Researcher: A single cysteine lies in this site, on a helix beside a strand and a short loop. The target is a DUF2007 domain-containing protein from Bacillales, possibly just one domain, and the binder is an antibody Fv.

Target: MGCRCMWIKWVTIHESYGLPRIAQECRRYLEMKGIRVRLLSKQTKKAGHVYTLQVPLAQQEQAKVLLRDFKNTLK

Starting Fv: VH: QVQLVQSGSELKKPGASVRISCKASGYIIEYFAMNWVRQAPGQGLEWMGWIYKSFDVSTYAQAFTGRFVFSLDTSVNTAYLQINSLEAGDTAVYYCAREGYDRQIPFDYWGQGTLVTVSS VL: QSALTQPPSASGSPGQSVTISCTGTSSDVGGYNSVSWYQQHPGSAPKLIIYEVSKRPSGVPDRFSGSKSGNTASLTVSGLQAEDEADYYCSSPLDFIRAVFGGGTKLTVL

Computed backbone of the complex, before any changes:
Amino acid sequence: MGCRCMWIKWVTIHESYGLPRIAQECRRYLEMKGIRVRLLSKQTKKAGHVYTLQVPLAQQEQAKVLLRDFKNTLK
Amino acid sequence: QVQLVQSGSELKKPGASVRISCKASGYIIEYFAMNWVRQAPGQGLEWMGWIYKSFDVSTYAQAFTGRFVFSLDTSVNTAYLQINSLEAGDTAVYYCAREGYDRQIPFDYWGQGTLVTVSS
Amino acid sequence: QSALTQPPSASGSPGQSVTISCTGTSSDVGGYNSVSWYQQHPGSAPKLIIYEVSKRPSGVPDRFSGSKSGNTASLTVSGLQAEDEADYYCSSPLDFIRAVFGGGTKLTVL
């Protein structure tokens, strides 16, 4: 049995609008702390871009704590 | 179609407070960051900071920590700048300016400005 | 405190070209492709004329152009017209949150 990929259930922990720099920095912050992150973008007609941060379900609670820590660095 | 309309000019004494409103139309204010910019008479533009509801944050430039408070009232699509304990040096025109979307389009729409004059 | 450096004034005759510089550091102008330029006529709010170094919003004439080399961004106004007489400000991110303006340049059309 060689190497194989695991199934990952991705869950959303945050959505933000209009500012890709902050969403990208949030992703980098989480990744530096060992969280696997998927950052999705979607253009909308009225709100500009929506940026969705997703993490594996297994890391959701750790990621939520780190997200709160990241938000505190913006103050 | 995007428009930012600010409250009218204010004449205040030192020590008083003022609240400037910035009513947005043509978009939903909570989906975009709102910047505030000061311009003292005869001087250049000074970034004061911004408020960004998506991350529940207000960021102030160093010179504007303390007496300056940003807020939003999403029910009336309006941003506010409150200046407490007014000083003569606060005499300026204050602008609201939207942070644009599509990344790195800052200050894409501006309010008309609100003159605050502080004199005894 | 650390405004981007612009010349305080610039001038040219109708039909000529004028270039206004905006010098920062490797941490702002040099570190981002997000330099923007604003035109302000007396008594009016600023208006965005250039974003992302060189892009023009709809409705801005193509005689306004922007560029960047190293830590210096430039705004060029070609084919000068009387209505181009205004104050011009550059702006750059300082980091992923904060921004700063240049000190401003008064452009006079002779």
């Amino acid at each position: 049995m060689g190497c194989r990929c695991m199934w990952i259930k991705w869950v959303t922990i945050h959505e933000s609008y209009g500012l890709p720099r902050i969403a990208q920095e949030c992703r980098r912050y989480l990744e530096m702390k060992g969280i696997r992150v998927r950052l999705l973008s979607k253009q909308t007609k009225k709100a500009g871009h929506v940026y969705t941060l997703q993490v594996p379900l297994a890391q959701q609670e750790q990621a939520k704590v780190l997200l709160r820590d990241f938000k505190n660095t913006l103050k | 179609q995007v428009q930012l309309v600010q409250s009218g000019s204010e004449l205040k004494k030192p020590g008083a407070s003022v609240r400037i409103s910035c009513k947005a139309s043509g978009y939903i204010i909570e989906y975009f960051a709102m910047n505030w910019v000061r311009q003292a008479p005869g001087q250049g533009l000074e970034w004061m900071g911004w408020i960004y509801k998506s991350f529940d944050v207000s960021t102030y430039a160093q010179a504007f920590t303390g007496r300056f408070v940003f807020s939003l009232d999403t029910s009336v699509n309006t941003a506010y700048l409150q200046i407490n304990s007014l000083e003569a040096g606060d005499t300026a025109v204050y602008y609201c300016a939207r942070e644009g979307y599509d990344r790195q389009i800052p200050f894409d729409y501006w309010g008309q400005g609100t003159l605050v004059t502080v004199s005894s | 405190q650390s405004a981007l450096t612009q010349p305080p004034s610039a001038s040219g005759s109708p039909g000529q070209s004028v270039t206004i510089s905006c010098t920062g550091t490797s941490s702002d102008v040099g570190g981002y492709n997000s330099v923007s330029w604003y035109q302000q006529h007396p008594g009016s709010a600023p208006k965005l004329i250039i974003y992302e170094v060189s892009k023009r919003p709809s409705g801005v004439p193509d005689r306004f152009s922007g560029s960047k080399s190293g830590n210096t961004a430039s705004l060029t106004v070609s084919g000068l017209q009387a209505e181009d007489e205004a104050d011009y400000y550059c702006s750059s991110p300082l980091d992923f949150i904060r921004a700063v303006f240049g000190g401003g340049t008064k452009l006079t059309v002779l």

Modeller: Every structure here, and every gain, loss or neutral effect, is a computational estimate rather than a measurement. Numbering is sequential along each chain. Binder residues carry HC or LC, for heavy or light chain, and unlabelled residues are the target's. Each step is compared with the reference, the best design so far.

Researcher: What about HC W to Q at position 50, D to P at 56 and G to S at 100?

Modeller: Predicted affinity falls sharply, and no reliable pose emerges. In the reference, HC W50 covers L19 and I22 while HC D56 forms a salt bridge with K71. Losing aromatic surface and charge together may be too costly.

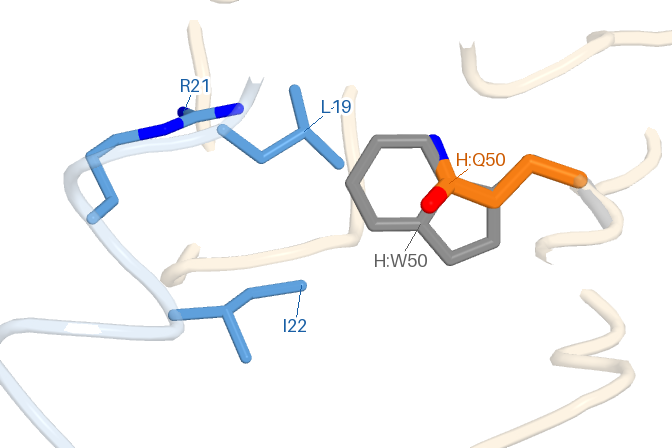
HC W to Q at position 50, overlaid on the earlier pose near L19, R21 and I22, with old side chains gray, new ones orange and target residues blue. These views use one predicted model apiece and draw its polar contacts as dashes; the discussion ignores those that don't recur across predictions.

Researcher: And HC Y to S at position 31, A to N at 33 and Y to S at 101?

Modeller: Computed binding goes down, leaving the pose uncertain. HC Y31 rests against Y17 and A47, and HC Y101 against G48. Serines are probably too short to do the same.

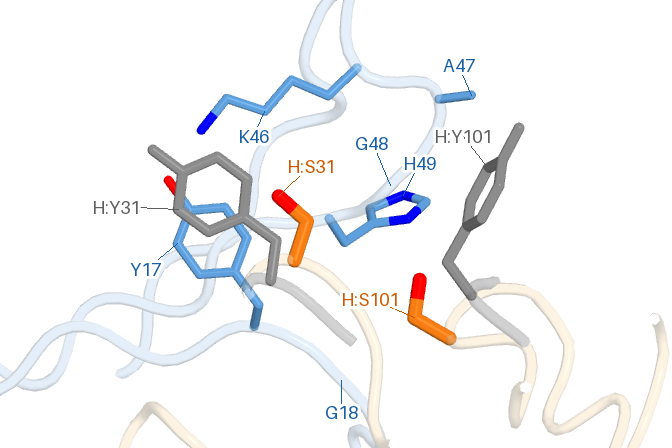
HC Y to S at positions 31 and 101, near Y17, A47 and G48.

Researcher: Suppose HC takes S to D at position 54 and F to Q at 55, with LC F to Y at 96?

Modeller: The calculation strongly disfavors that and settles on no placement. HC F55 occupies a largely hydrophobic pocket including I22, C26 and F70, and LC F96 lies alongside. Added polarity plausibly suits this patch poorly.

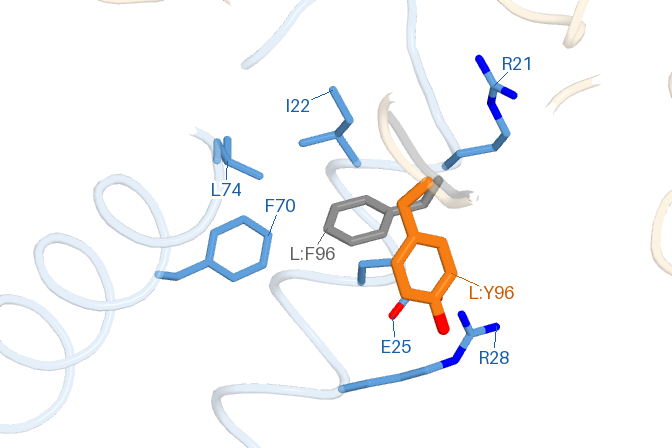
LC F to Y at position 96, overlaid on the earlier pose near I22, E25 and F70.

Researcher: How about HC S to Q at position 54 and Q to W at 104?

Modeller: Predicted binding is stronger, making this the reference. HC Q54 retains the hydrogen bonds to H14 and the Y17 backbone and adds contact with Y17. HC W104 lies against R21, which glutamine only grazes. Aromatic rings pair well with arginine, though either replacement could be responsible.

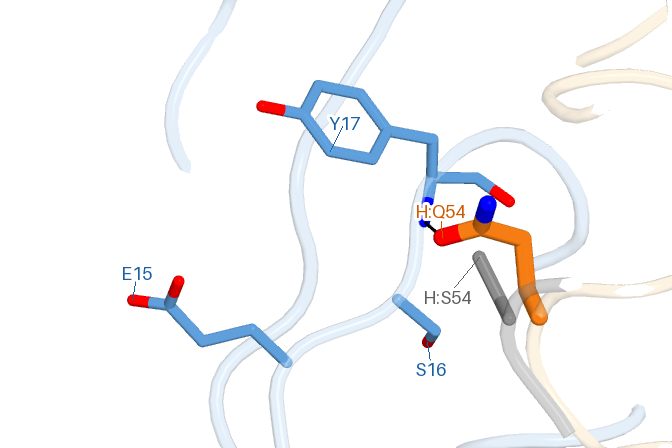
HC S to Q at position 54, beside E15, S16 and Y17.

Researcher: What follows from HC Y to V at position 31 and Y to F at 101?

Modeller: Computed binding drops steeply, without a dependable pose. Valine may not reach Y17 and A47. Phenylalanine preserves the ring that meets G18 and G48, but its effect cannot be separated out.

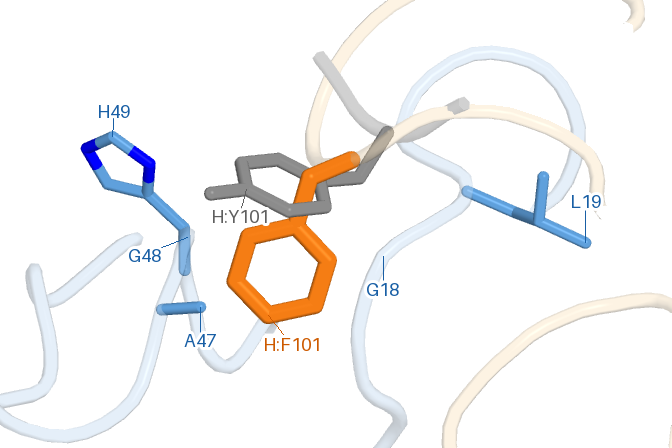
HC Y to F at position 101, near G18, A47 and G48.

Researcher: And HC Y to F at position 52 with D to W at 56?

Modeller: Predicted affinity falls a long way, and the pose is unresolved. HC Y52 hydrogen-bonds to the backbone of Y17 and L19. The replacements remove both its hydroxyl and the charge facing K71, and either might matter.

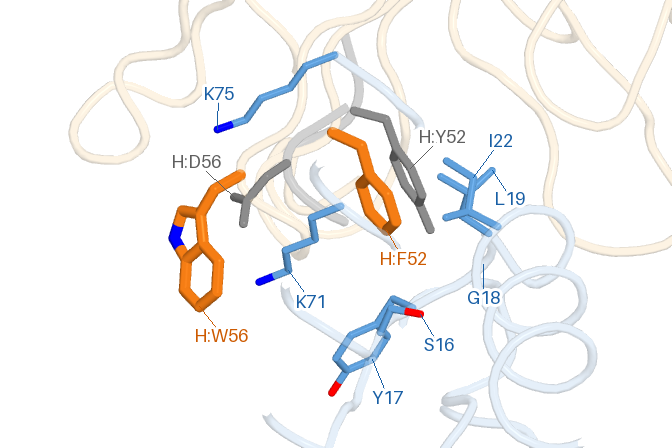
HC Y to F at position 52 and D to W at 56, near Y17, L19 and K71.

Researcher: Consider HC Y to M at position 31 and LC F to N at 96.

Modeller: Predicted binding is much weaker, with no trustworthy placement. Both positions lose rings, and small, polar asparagine seems a poor substitute for LC F96 against I22 and L74.

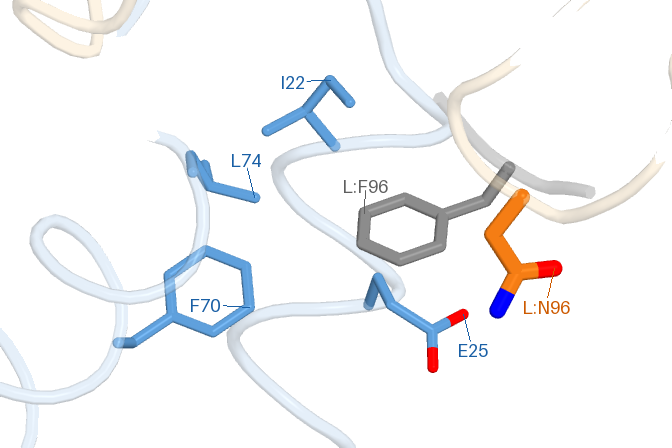
LC F to N at position 96, overlaid on the earlier pose near I22, E25 and L74.

Researcher: What of HC Y to L at position 52, G to Q at 100 and Y to D at 101?

Modeller: Computed binding goes down. HC L52 keeps L19 but loses I22 and the hydrogen bonds. HC Q100 finds no lasting partner, HC D101 only skims the G18 loop, and HC Q54 loses its bonds to the strand.

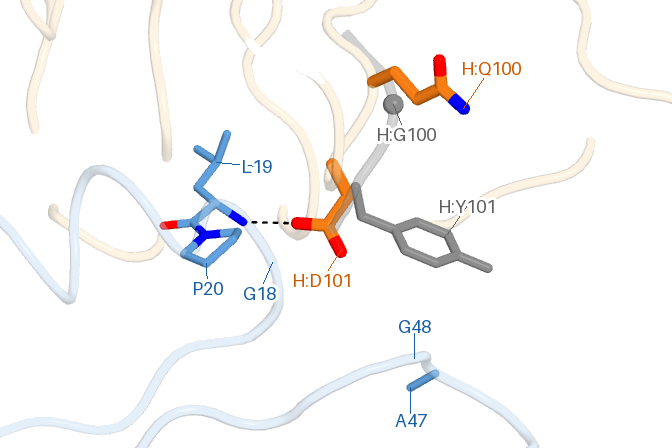
HC Y to D at position 101 and G to Q at 100, near G18, L19 and P20.

Researcher: And HC Y to H at position 52, T to H at 59 and Y to I at 101?

Modeller: That is heavily disfavored by the calculation, and no firm pose appears. HC T59 hydrogen-bonds to the L74 backbone, where a bulkier histidine may not fit, but the cause is not isolated.

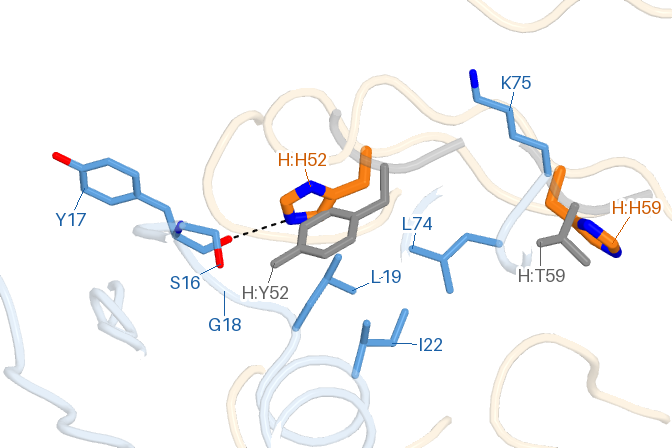
HC Y to H at position 52 and T to H at 59, near Y17, L19 and L74.

Researcher: What happens with HC F to W at position 55, Y to P at 101 and R to L at 103?

Modeller: Predicted affinity rises, and this becomes the reference. HC W55 extends to L53, L67 and L74 and hydrogen-bonds to S16, suggesting that the pocket accommodates a larger ring with a donor. HC P101 and HC L103 touch the target only lightly, but neighboring HC D102 gains contacts with G48 and H49, so loop shape may contribute too.

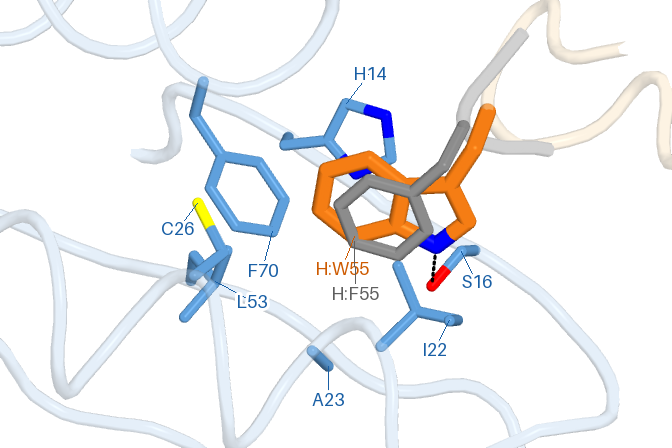
HC F to W at position 55, among S16, I22, C26, L53 and F70.

Researcher: How about HC F to L at position 32, Y to F at 52 and W to E at 104?

Modeller: Computed binding goes down sharply, even though HC E104 forms a salt bridge with R21. HC L32 loses A47, HC F52 lacks the hydrogen bonds, and HC W55 no longer reaches L53 or L67. The charge pair apparently cannot compensate.

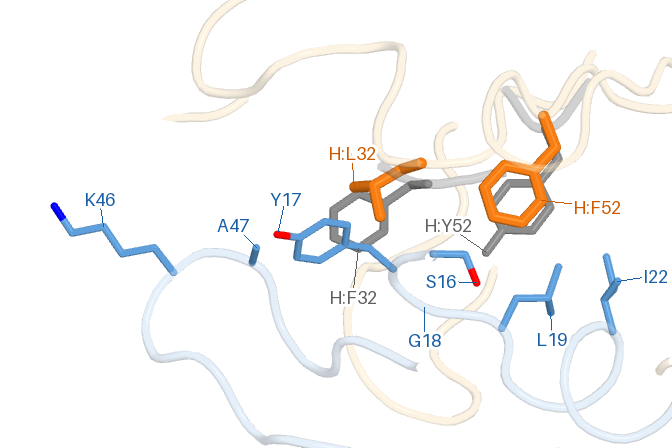
HC Y to F at position 52 and F to L at 32, near Y17, L19 and A47.

Researcher: And LC F to L at position 96 with I to R at 97?

Modeller: Predicted binding is weaker. LC R97 adds hydrogen bonds to T73, but LC L96 gives up I22, F70 and L74. That hydrophobic coverage may be worth more than the new bonds.

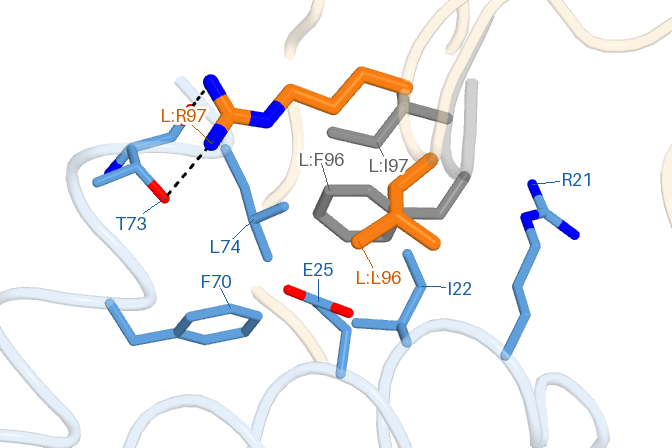
LC F to L at position 96 and I to R at 97, near I22, F70, T73 and L74.

Researcher: Take HC F to Y at position 32 and W to Q at 104.

Modeller: Predicted affinity falls markedly. HC Y32 still meets A47, whereas HC Q104 has no stable contact, pointing tentatively to the missing ring against R21. HC W55 also loses L53 and L67.

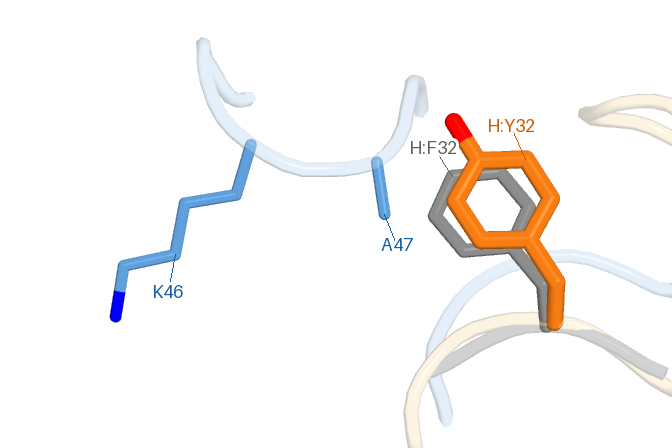
HC F to Y at position 32, beside K46 and A47.

Researcher: What about HC Q to L at position 54, W to V at 55 and L to Q at 103?

Modeller: The calculation disfavors it strongly and yields no convincing pose. Valine probably leaves much of the C26 pocket empty, and leucine has no side-chain donor for the Y17 backbone.

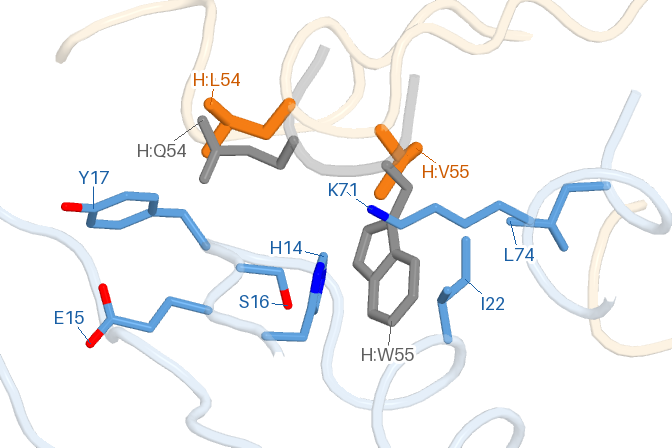
HC W to V at position 55 and Q to L at 54, near S16, Y17 and I22.

Researcher: And HC Y to R at position 52, S to L at 58 and P to I at 101?

Modeller: Computed binding goes far down, with the placement in doubt. Charged arginine may sit badly against L19 and I22. The other two positions have only glancing contacts, which explain little.

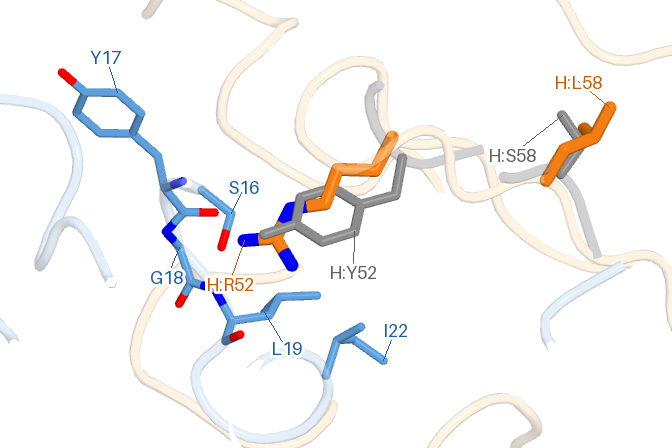
HC Y to R at position 52 and S to L at 58, overlaid on the earlier pose near Y17, L19 and I22.

Researcher: Suppose HC has Y to H at position 52, S to A at 58 and G to T at 100?

Modeller: The calculation favors this, so it becomes the reference. HC H52 keeps only L19, and HC T100 makes no persistent contact. However, HC A58 bonds backbone to backbone with L74, the HC Q54 backbone switches from H14 to K71, and HC W55 gains L19. A small repositioning may explain the gain. The tyrosine's hydrogen bonds are dispensable here, and histidine's earlier showing may reflect its companions.

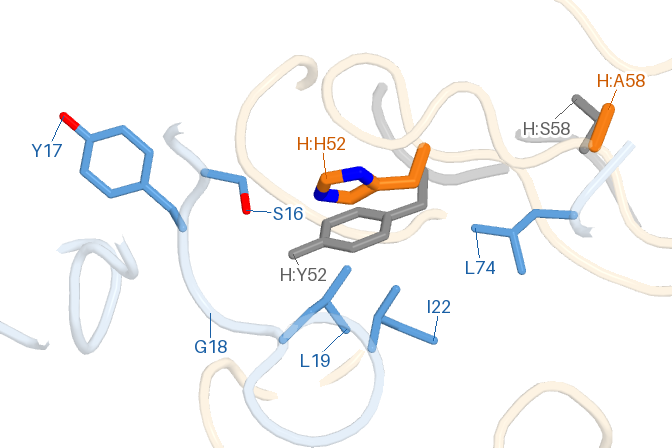
HC Y to H at position 52 and S to A at 58, near Y17, L19 and L74.

Researcher: What of HC W to F at position 55 and A to S at 58, plus LC F to L at 96?

Modeller: Predicted binding is far weaker, and no pose is secure. Smaller side chains at HC 55 and LC 96 likely cover I22 and L74 less well, and phenylalanine cannot hydrogen-bond to S16.

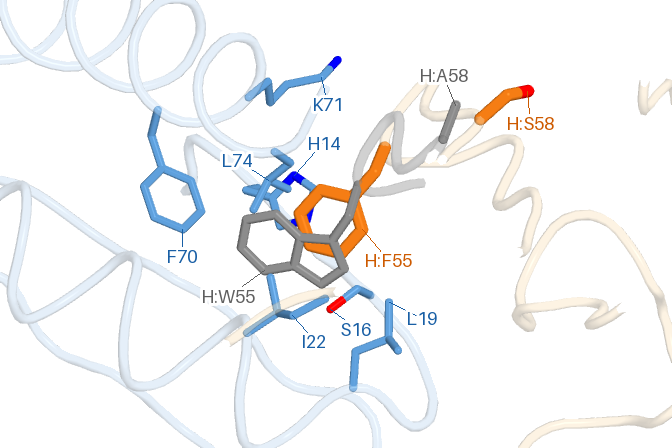
HC W to F at position 55 and A to S at 58, near S16, I22 and L74.

Researcher: And HC D to S at position 102 and I to Q at 105, with LC I to L at 97?

Modeller: Predicted affinity falls steeply. HC D102 hydrogen-bonds to G18, H49 and Y51, while serine merely brushes P20. HC Q105 still meets R21 and LC L97 contacts L74, so the lost polar network is the likeliest cause.

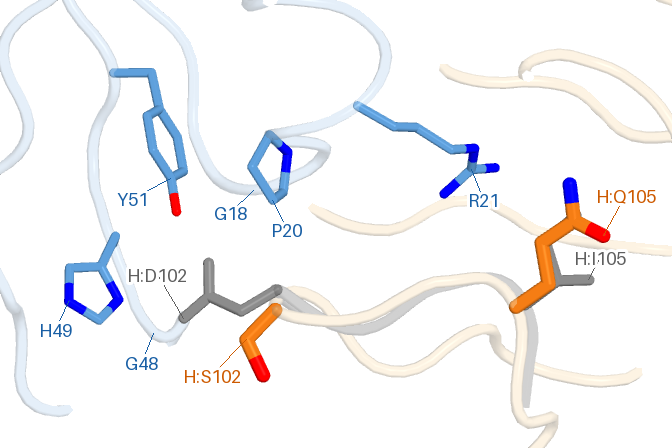
HC D to S at position 102 and I to Q at 105, near G18, R21, H49 and Y51.

Researcher: Which design comes out best overall?

Modeller: The one carrying HC H52, Q54, W55, A58, T100, P101, L103 and W104, with LC unchanged. Its predicted binding is far stronger than the start's, and its modelled interface is confident.

Final Fv: VH: QVQLVQSGSELKKPGASVRISCKASGYIIEYFAMNWVRQAPGQGLEWMGWIHKQWDVATYAQAFTGRFVFSLDTSVNTAYLQINSLEAGDTAVYYCARETPDLWIPFDYWGQGTLVTVSS VL: QSALTQPPSASGSPGQSVTISCTGTSSDVGGYNSVSWYQQHPGSAPKLIIYEVSKRPSGVPDRFSGSKSGNTASLTVSGLQAEDEADYYCSSPLDFIRAVFGGGTKLTVL

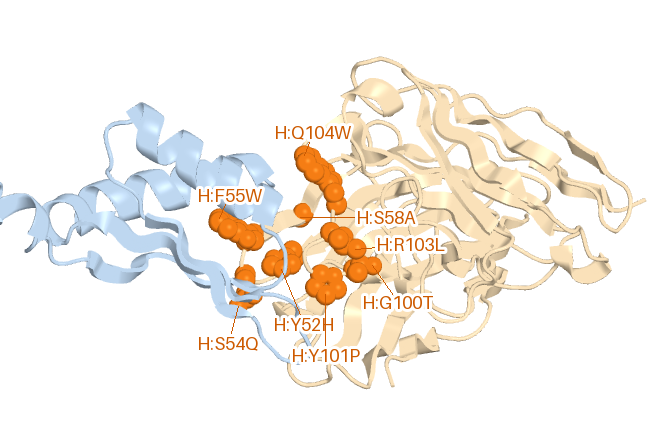
The whole final complex, with the target pale blue, the binder pale orange and side chains differing from the start as orange spheres.

Researcher: What does this target want from a binder?

Modeller: The predictions favor tryptophan at HC 55, filling the pocket around I22, C26 and F70, with glutamine at HC 54 bonding to the Y17 backbone. They favor aromatic rings at HC 50 over L19, HC 31 against Y17, HC 104 against R21 and LC 96 over I22 and L74. Aspartate at HC 102 engages H49 and Y51, while small residues at HC 58 and 59 bond to the L74 backbone.

They disfavor shrinking those aromatics, making the pocket's partners small or charged, or trading broad contact for an isolated salt bridge or hydrogen bond. Since every step combines replacements, each single-position preference remains an inference.